# Editing an antibody Fv against a DUF6916 protein

The starting design is an antibody Fv that sits across several strands and neighbouring loops of its target, a DUF6916 domain-containing protein from Pseudoalteromonas. Every structure and every effect on binding described here is computed rather than measured.

Target sequence: MEKYTFENLKSIEGQPLEIKSPDYQASLQISEVTYSPTNNEHWEGYIVYLKNTDTSNVPEQGNYMVSHPELGSVELFMCPNSPSEIEIIFSRKKVLNEP

Starting design: VH: EVQLQQSGAELVKPGASVKLSCTASGFTITDYFMHWVKQRPEQGLEWIGRIDALTGNTKYDPKFQGKATITADTSSNTAYLQLSSLTSEDTAVYYCARDQRMDYWGQGTTLTVSS VL: DIVLTQSQKFMSTSVGDRVSVTCKASQNVQAFLAWYQQKPGQSPKALIYSAANRHSGVPDRFTGSGSGTDFTLTISNVQSEDLAEYFCQQYFSNPFTFGGGTKLEIK

Computed backbone of the complex, before any changes:
């Protein structure tokens, strides 16, 4: 989770994430990383959209192990907006910045 | 222009079955999930279920298992809701909606089950 | 089932005001929450998805906020055409569920 920051995810926009659960495995391309309107001084909010090109094999909403060589592995909740578009929403409390 | 055009009002007797339709224009239903929602004035909105029109895979609220059957016909770009063994509790307005975020809704079909 | 509670069934406001419609989920839905507007005699219209994202064509005066269990739809600079019932809906867990609705009257 610590490595799945907006900056790191934005830097790999266009690359695949490896998605795994007992009943589902796929490599899904990051189509967009964008700030959520919920982002403010106390909360960091951002959304990752994944493209699913195999629309005959759509993941159900639920928790999945998400992996990337540079960010590592983390369990994230995914929701299919459509057969071709998957959404991961991040909402994290901001850490106080101390000089 | 995205539109969902639903079939006309139905007046039916208890015990019968009915099949409601929802025809899409401006998009191809196999690219989306198609949902059905029931609305009664005092009970509000209830999600019935959805279909992946490409694969035929369905999900239902357990309360509607055995009551509702959702299907799709890709050649006519139409989703269907079949309701069986109708009772007065099935009297409602039924909506179809597109996708997980339900970004577009049909105009609704009024079903009246009258004994 | 995840229960969504909109504790205020009716609200009354005036043109130009700010009003907030609340929605409380019985368990954490993260930000997988939507808001709909239903004007009298019409079908629902999508306003907000992902707790705070406006659908295309929705005026800026409609703002969604919240995460987890507590959500708010804020309507700033209320207009007469905002007379409607407002519903929250979660799409985190099957079955999807809706709040009971909040009817907004404009004086």
């Amino acid at each position: 989770m610590e490595k799945y920051t907006f900056e790191n995810l934005k830097s790999i926009e266009g690359q695949p994430l490896e998605i795994k659960s007992p009943d589902y495995q796929a490599s899904l391309q990051i189509s967009e990383v964008t700030y959520s309107p919920t982002n403010n001084e106390h909360w960091e909010g951002y959304i990752v959209y994944l493209k699913n090109t195999d629309t005959s094999n759509v993941p159900e909403q639920g928790n999945y192990m998400v992996s990337h060589p540079e960010l590592g592995s983390v369990e994230l909740f995914m929701c299919p907006n459509s057969p071709s578009e998957i959404e991961i929403i991040f909402s994290r409390k901001k850490v106080l910045n101390e000089p | 222009e995205v539109q969902l055009q639903q079939s006309g009002a139905e007046l039916v007797k208890p015990g019968a079955s009915v099949k409601l339709s929802c025809t899409a224009s401006g998009f191809t239903i196999t690219d989306y999930f198609m949902h059905w929602v029931k609305q009664r004035p005092e009970q509000g909105l209830e999600w019935i279920g959805r279909i992946d029109a490409l694969t035929g895979n369905t999900k239902y609220d357990p309360k509607f298992q055995g009551k509702a059957t959702i299907t799709a016909d890709t050649s006519s770009n139409t989703a269907y809701l079949q309701l069986s063994s109708l009772t007065s509790e099935d009297t409602a307005v039924y909506y179809c909606a597109r996708d997980q975020r339900m970004d577009y809704w049909g105009q609704g079909t009024t079903l009246t089950v009258s004994s | 089932d995840i229960v969504l509670t909109q504790s205020q069934k009716f609200m009354s406001t005036s043109v130009g005001d700010r009003v907030s419609v609340t929605c409380k989920a019985s368990q954490n839905v993260q930000a997988f929450l939507a808001w709909y507007q239903q004007k009298p005699g019409q079908s629902p219209k999508a306003l907000i998805y992902s707790a705070a994202n406006r659908h295309s064509g929705v005026p800026d005066r409609f703002t969604g906020s919240g995460s987890g269990t507590d959500f708010t739809l804020t309507i700033s600079n209320v207009q007469s055409e905002d007379l409607a019932e407002y519903f929250c809906q979660q799409y985190f867990s099957n079955p999807f569920t809706f709040g009971g609705g909040t009817k907004l009257e404009i004086k």

Numbering is sequential along each chain. Heavy-chain F33 and CDR-H3 cover the target from P80 to P83, while heavy-chain K59 and R101 form salt bridges with target E60 and E85. Light-chain F32 rests on a hydrophobic patch made by target F77, C79 and I89. Each new design is built from the working design, the best so far, and compared with it.

## The light-chain loops

What does light-chain N94L + F96L do in CDR-L3?

It outperforms the start in silico by a wide margin and becomes the working design. Position 94 trades a hydrogen bond with target Q61 for packing against it, while position 96 only grazes Q61 before and after. The backbone of light-chain Y91 gains a hydrogen bond to Q61. That glutamine may suit having both a nonpolar neighbour and a backbone partner, though neither edit can be credited alone.

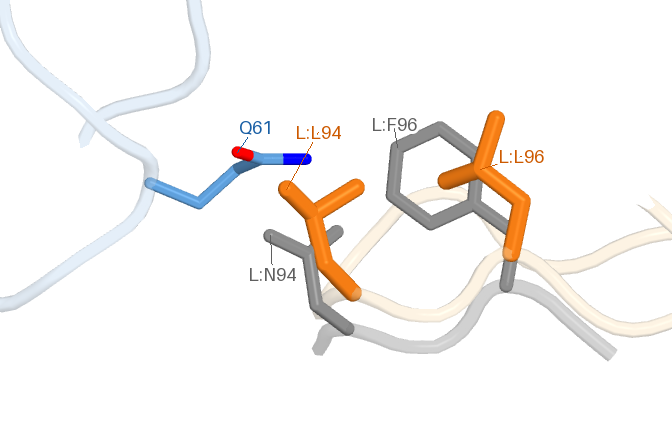
Light-chain N94L + F96L is shown beside target Q61, with old side chains gray, new ones orange and target residues blue. The close-ups each come from a single predicted structure, whose polar contacts are dashed; some don't hold up in repeat predictions, and the text doesn't count them.

How does light-chain Q30V + N53S fare?

It comes out about level in silico and is not kept. V30 leans on target I89, which the glutamine only brushed, while the shorter S53 gives up most of the contact with target P37. These changes may offset each other, or both may matter little.

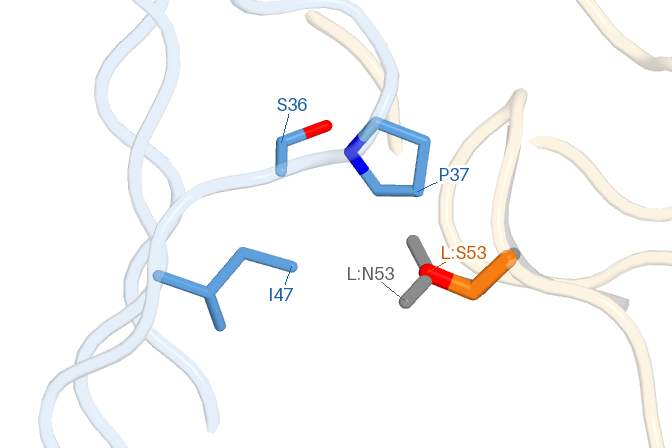
Light-chain N53S appears with target S36, P37 and I47.

What happens when two aromatic rings are replaced, in light-chain F32K + Y91V?

The design underperforms heavily in silico. K32 gains a salt bridge to target E87 and a hydrogen bond to N81, but loses the ring's contact with F77. V91 loses both the packing on target C79 and the backbone hydrogen bond to Q61. The new polar contacts seem a poor exchange for what the aromatic residues supplied.

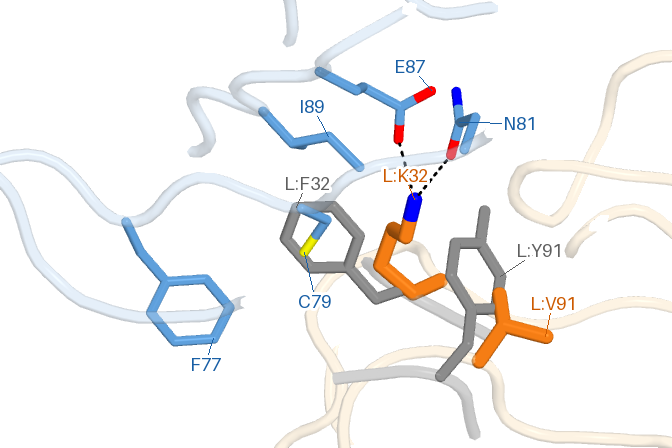
Light-chain F32K + Y91V is drawn with target F77, C79, N81, E87 and I89.

## CDR-H3 and the light-chain rim

Where does heavy-chain Q100I + light-chain A52V land?

It roughly matches the working design in silico, so neither edit carries forward. I100 retains the backbone-to-backbone hydrogen bond with target N81, which needs no glutamine side chain, and adds contact with C79. V52 reaches target T38 as well as P37. Packing lost elsewhere, including that of light-chain N53 on P37, may cancel these gains.

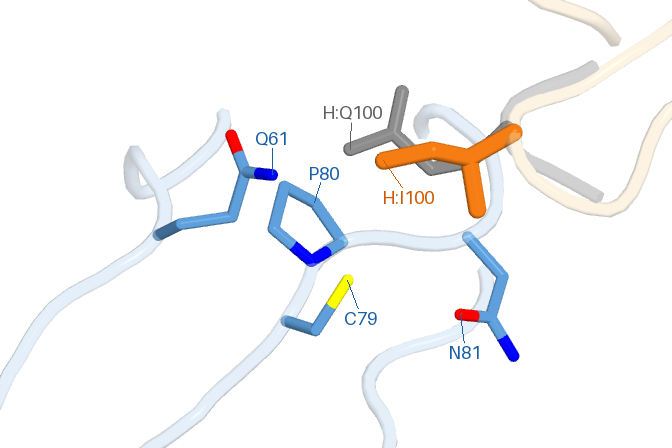
Heavy-chain Q100I is shown with target Q61, C79, P80 and N81.

And heavy-chain Q100N + light-chain A31K?

In silico, this pair underperforms by a long way. N100 keeps the contacts with target N81 and adds a hydrogen bond to the P80 backbone. K31 stays against target I89 and gains hydrogen bonds to S36 and the P37 backbone. However, light-chain Y91 loses its backbone bond to target Q61, which may matter more than the additions.

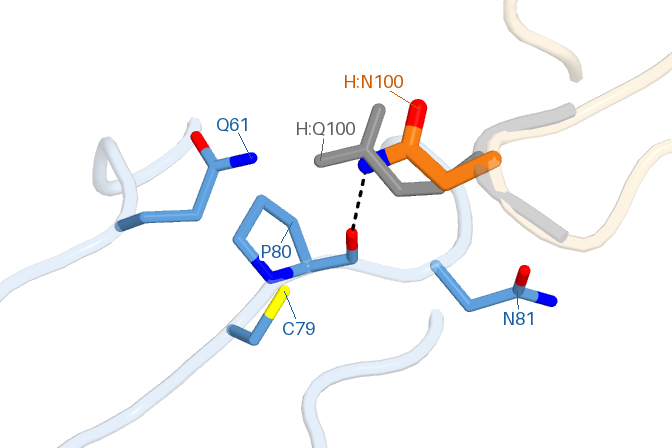
Heavy-chain Q100N appears beside target Q61, C79, P80 and N81.

What comes of heavy-chain D99T + light-chain Y49K?

It underperforms in silico. Heavy-chain position 99 shifts its contact from target S82 to N81. The new framework lysine, like the tyrosine before it, scarcely reaches the target's own Y49. Light-chain F32 also loses contact with target E87, but no change clearly explains the result.

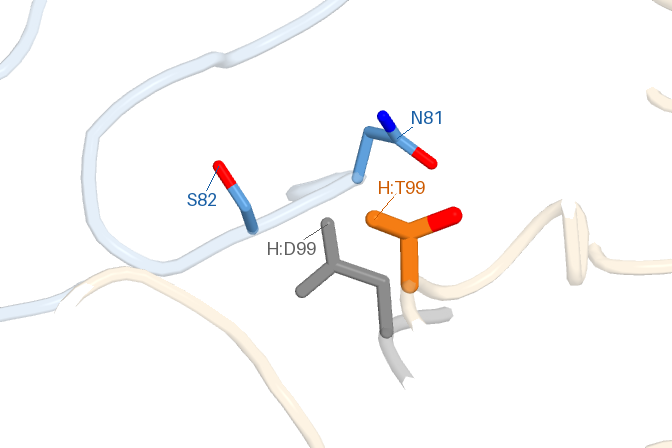
Heavy-chain D99T is drawn with target N81 and S82.

## CDR-L1 and the hydrophobic patch

How does heavy-chain D52T + light-chain F32L compare?

It underperforms sharply in silico. Heavy-chain position 52 remains at the fringe of the interface. L32 still meets target F77, C79 and I89, though no longer E87. Leucine is hydrophobic, but its branched shape may cover this patch less well than a flat ring.

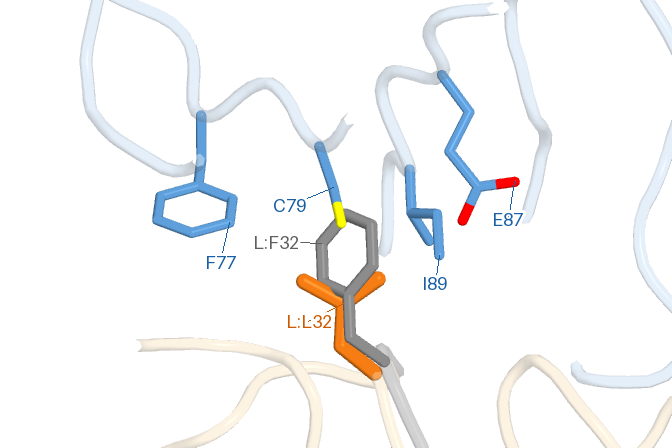
Light-chain F32L is shown with target F77, C79, E87 and I89.

What if that leucine has a different partner, in light-chain Q30R + F32L?

Again the design greatly underperforms in silico. R30 lies against target F77 more fully than the glutamine did, and L32 makes the same contacts as in the previous design. The shared leucine is the likely cause, although it is not tested alone.

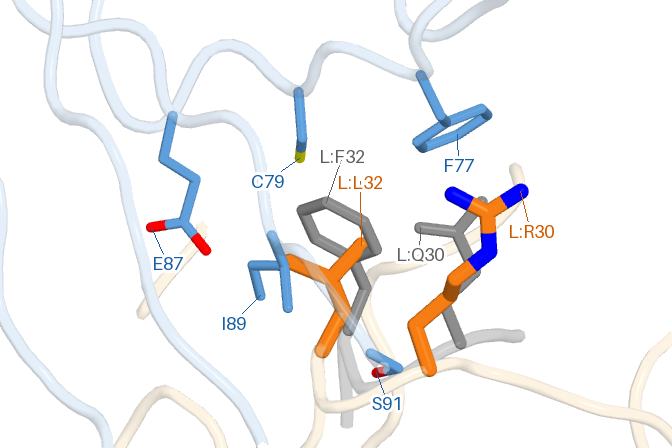
Light-chain Q30R + F32L appears with target F77, C79, E87, I89 and S91.

## Around the edges of the patch

What is the effect of heavy-chain R101H + light-chain L94K?

This pair underperforms the working design in silico. Histidine, shorter than arginine and mostly neutral, gives up the salt bridge with target E85 and makes a hydrogen bond to E87. K94 replaces packing on target Q61 with a hydrogen bond. Either exchange could be responsible.

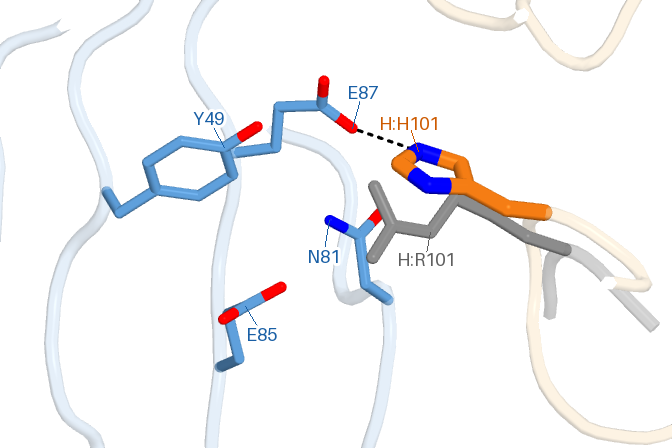
Heavy-chain R101H is drawn with target Y49, N81, E85 and E87.

How about heavy-chain Y32R + light-chain N53M?

It outperforms in silico, and both edits join the working design. M53 keeps the contact with target P37 and extends to I47, a nonpolar pair suited to a long, flexible hydrophobic side chain. Heavy-chain position 32 only skims target P83 either way. The contacts point toward the methionine, but the two effects are not separated.

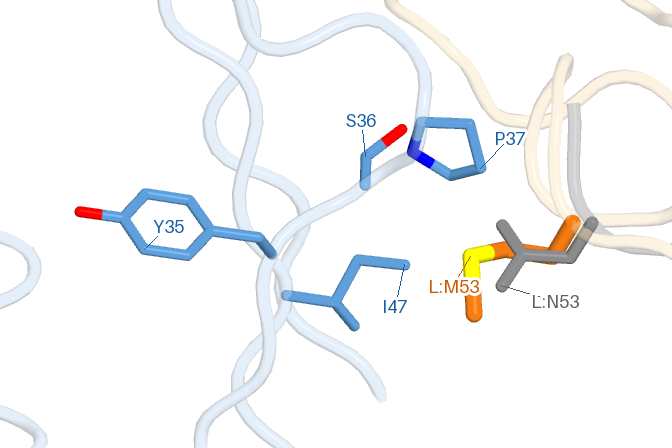
Light-chain N53M is shown with target Y35, S36, P37 and I47.

## The centre of the interface

What does heavy-chain D52M + light-chain F32M do?

It underperforms the new working design in silico by a large margin. Heavy-chain M52 settles against target V58 and P83, which the aspartate hardly reached. Light-chain M32 holds target F77 and I89 but loses C79, as does heavy-chain Q100. Poorer coverage of that cysteine may outweigh the added packing.

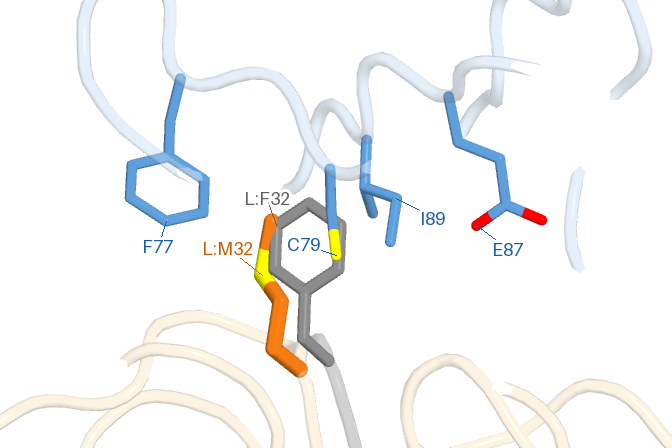
Light-chain F32M appears with target F77, C79, E87 and I89.

What about a different ring, in heavy-chain R32K + light-chain F32H?

The result underperforms strongly in silico. The lysine stays peripheral, and the histidine touches target F77, C79 and I89 just as phenylalanine did. Heavy-chain R101 loses its packing on target N81, but otherwise the contacts explain little. A smaller, more polar ring may be less suited to the patch.

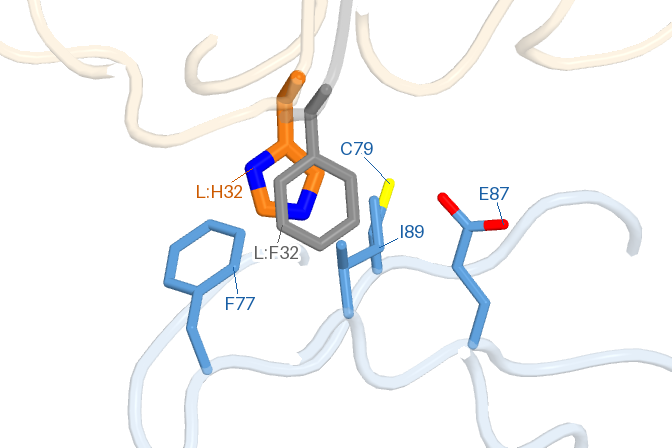
Light-chain F32H is drawn beside target F77, C79, E87 and I89.

How does heavy-chain F33T + light-chain Y91H turn out?

In silico it underperforms severely. Where F33 spanned target P80 through P83, the small threonine reaches only P83. H91 loses the backbone hydrogen bond to target Q61 and most of the contact with C79. Both losses plausibly contribute.

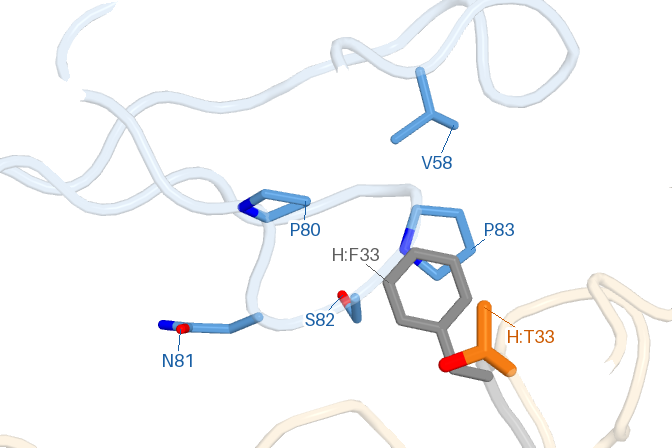
Heavy-chain F33T is shown with target V58 and P80 through P83.

What follows from heavy-chain K59I + light-chain F32E?

The design underperforms by a wide gap in silico. Isoleucine cannot keep the lysine's salt bridge to target E60. E32 still contacts target F77, C79 and I89, but puts a negative charge on that nonpolar surface, close to the similarly charged E87. Both changes look electrostatically unfavorable.

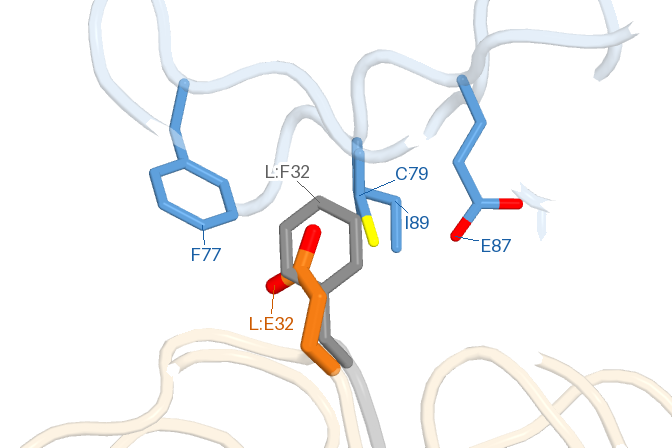
Light-chain F32E appears beside target F77, C79, E87 and I89.

Where does heavy-chain F33Y + light-chain S50K stand?

It greatly underperforms in silico. Y33 preserves the contacts with target P80 through P83. K50 turns the serine's hydrogen bond with target E87 into a salt bridge and lies against I47, Y49 and I89. Meanwhile, light-chain M53 loses target I47, light-chain S67 loses W43, and heavy-chain Q100 loses C79. The lysine may crowd its neighbours, though the tyrosine's hydroxyl could also be at fault.

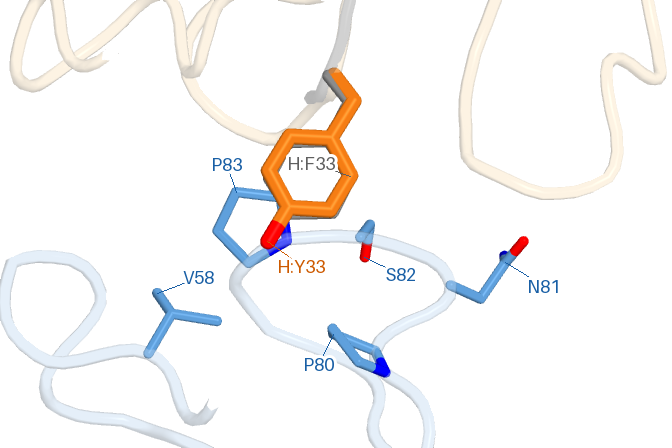
Heavy-chain F33Y is drawn with target V58 and P80 through P83.

And heavy-chain D99N + light-chain F32I?

It underperforms in silico. The neutral N99 keeps target S82 and adds N81. I32 meets target F77 and I89 but misses C79, while heavy-chain Q100 also loses C79 and light-chain A31 loses I89. Thinner coverage of the patch is again a plausible reason.

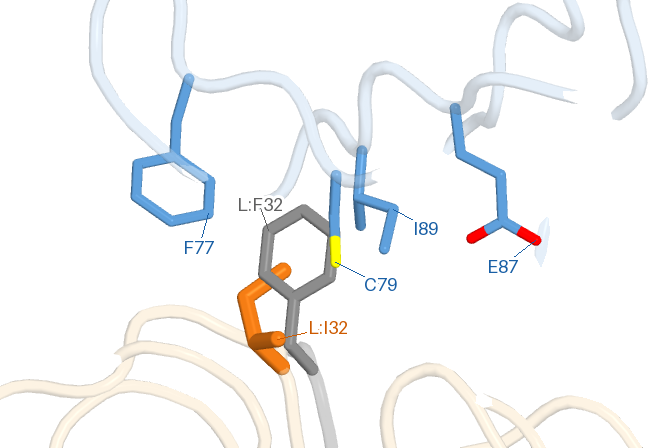
Light-chain F32I is shown with target F77, C79, E87 and I89.

## The whole interface

The best design overall carries heavy-chain Y32R and light-chain N53M + N94L + F96L. It far outperforms the start in silico, and its interface is predicted with confidence.

Final design: VH: EVQLQQSGAELVKPGASVKLSCTASGFTITDRFMHWVKQRPEQGLEWIGRIDALTGNTKYDPKFQGKATITADTSSNTAYLQLSSLTSEDTAVYYCARDQRMDYWGQGTTLTVSS VL: DIVLTQSQKFMSTSVGDRVSVTCKASQNVQAFLAWYQQKPGQSPKALIYSAAMRHSGVPDRFTGSGSGTDFTLTISNVQSEDLAEYFCQQYFSLPLTFGGGTKLEIK

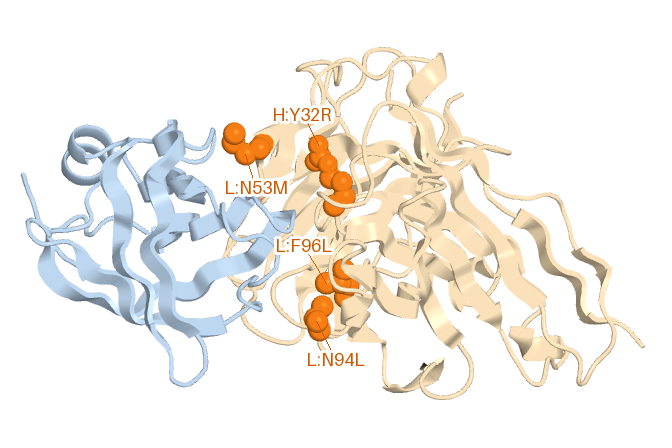
The final complex shows the target in pale blue and the binder in pale orange, with side chains that differ from the start as orange spheres.

The predictions favor an aromatic core: light-chain F32 on target F77, C79 and I89, light-chain Y91 on C79 with its backbone bonded to Q61, and heavy-chain F33 along P80 through P83. Around it, they favor hydrophobic side chains at light-chain 94, against target Q61, and light-chain 53, against P37 and I47. These arrive together with light-chain L96 and heavy-chain R32, respectively, so the credit is shared. The favored design also keeps positive charges at heavy-chain 59, facing target E60, and 101, facing E85 and E87, with a small serine at light-chain 50 bonded to E87.

Above all, the predictions argue against replacing light-chain F32: every design that does so underperforms, although each also carries a second edit. They also disfavor shrinking the other core aromatics, giving up the heavy-chain salt bridges, and gaining new polar contacts at the cost of existing packing.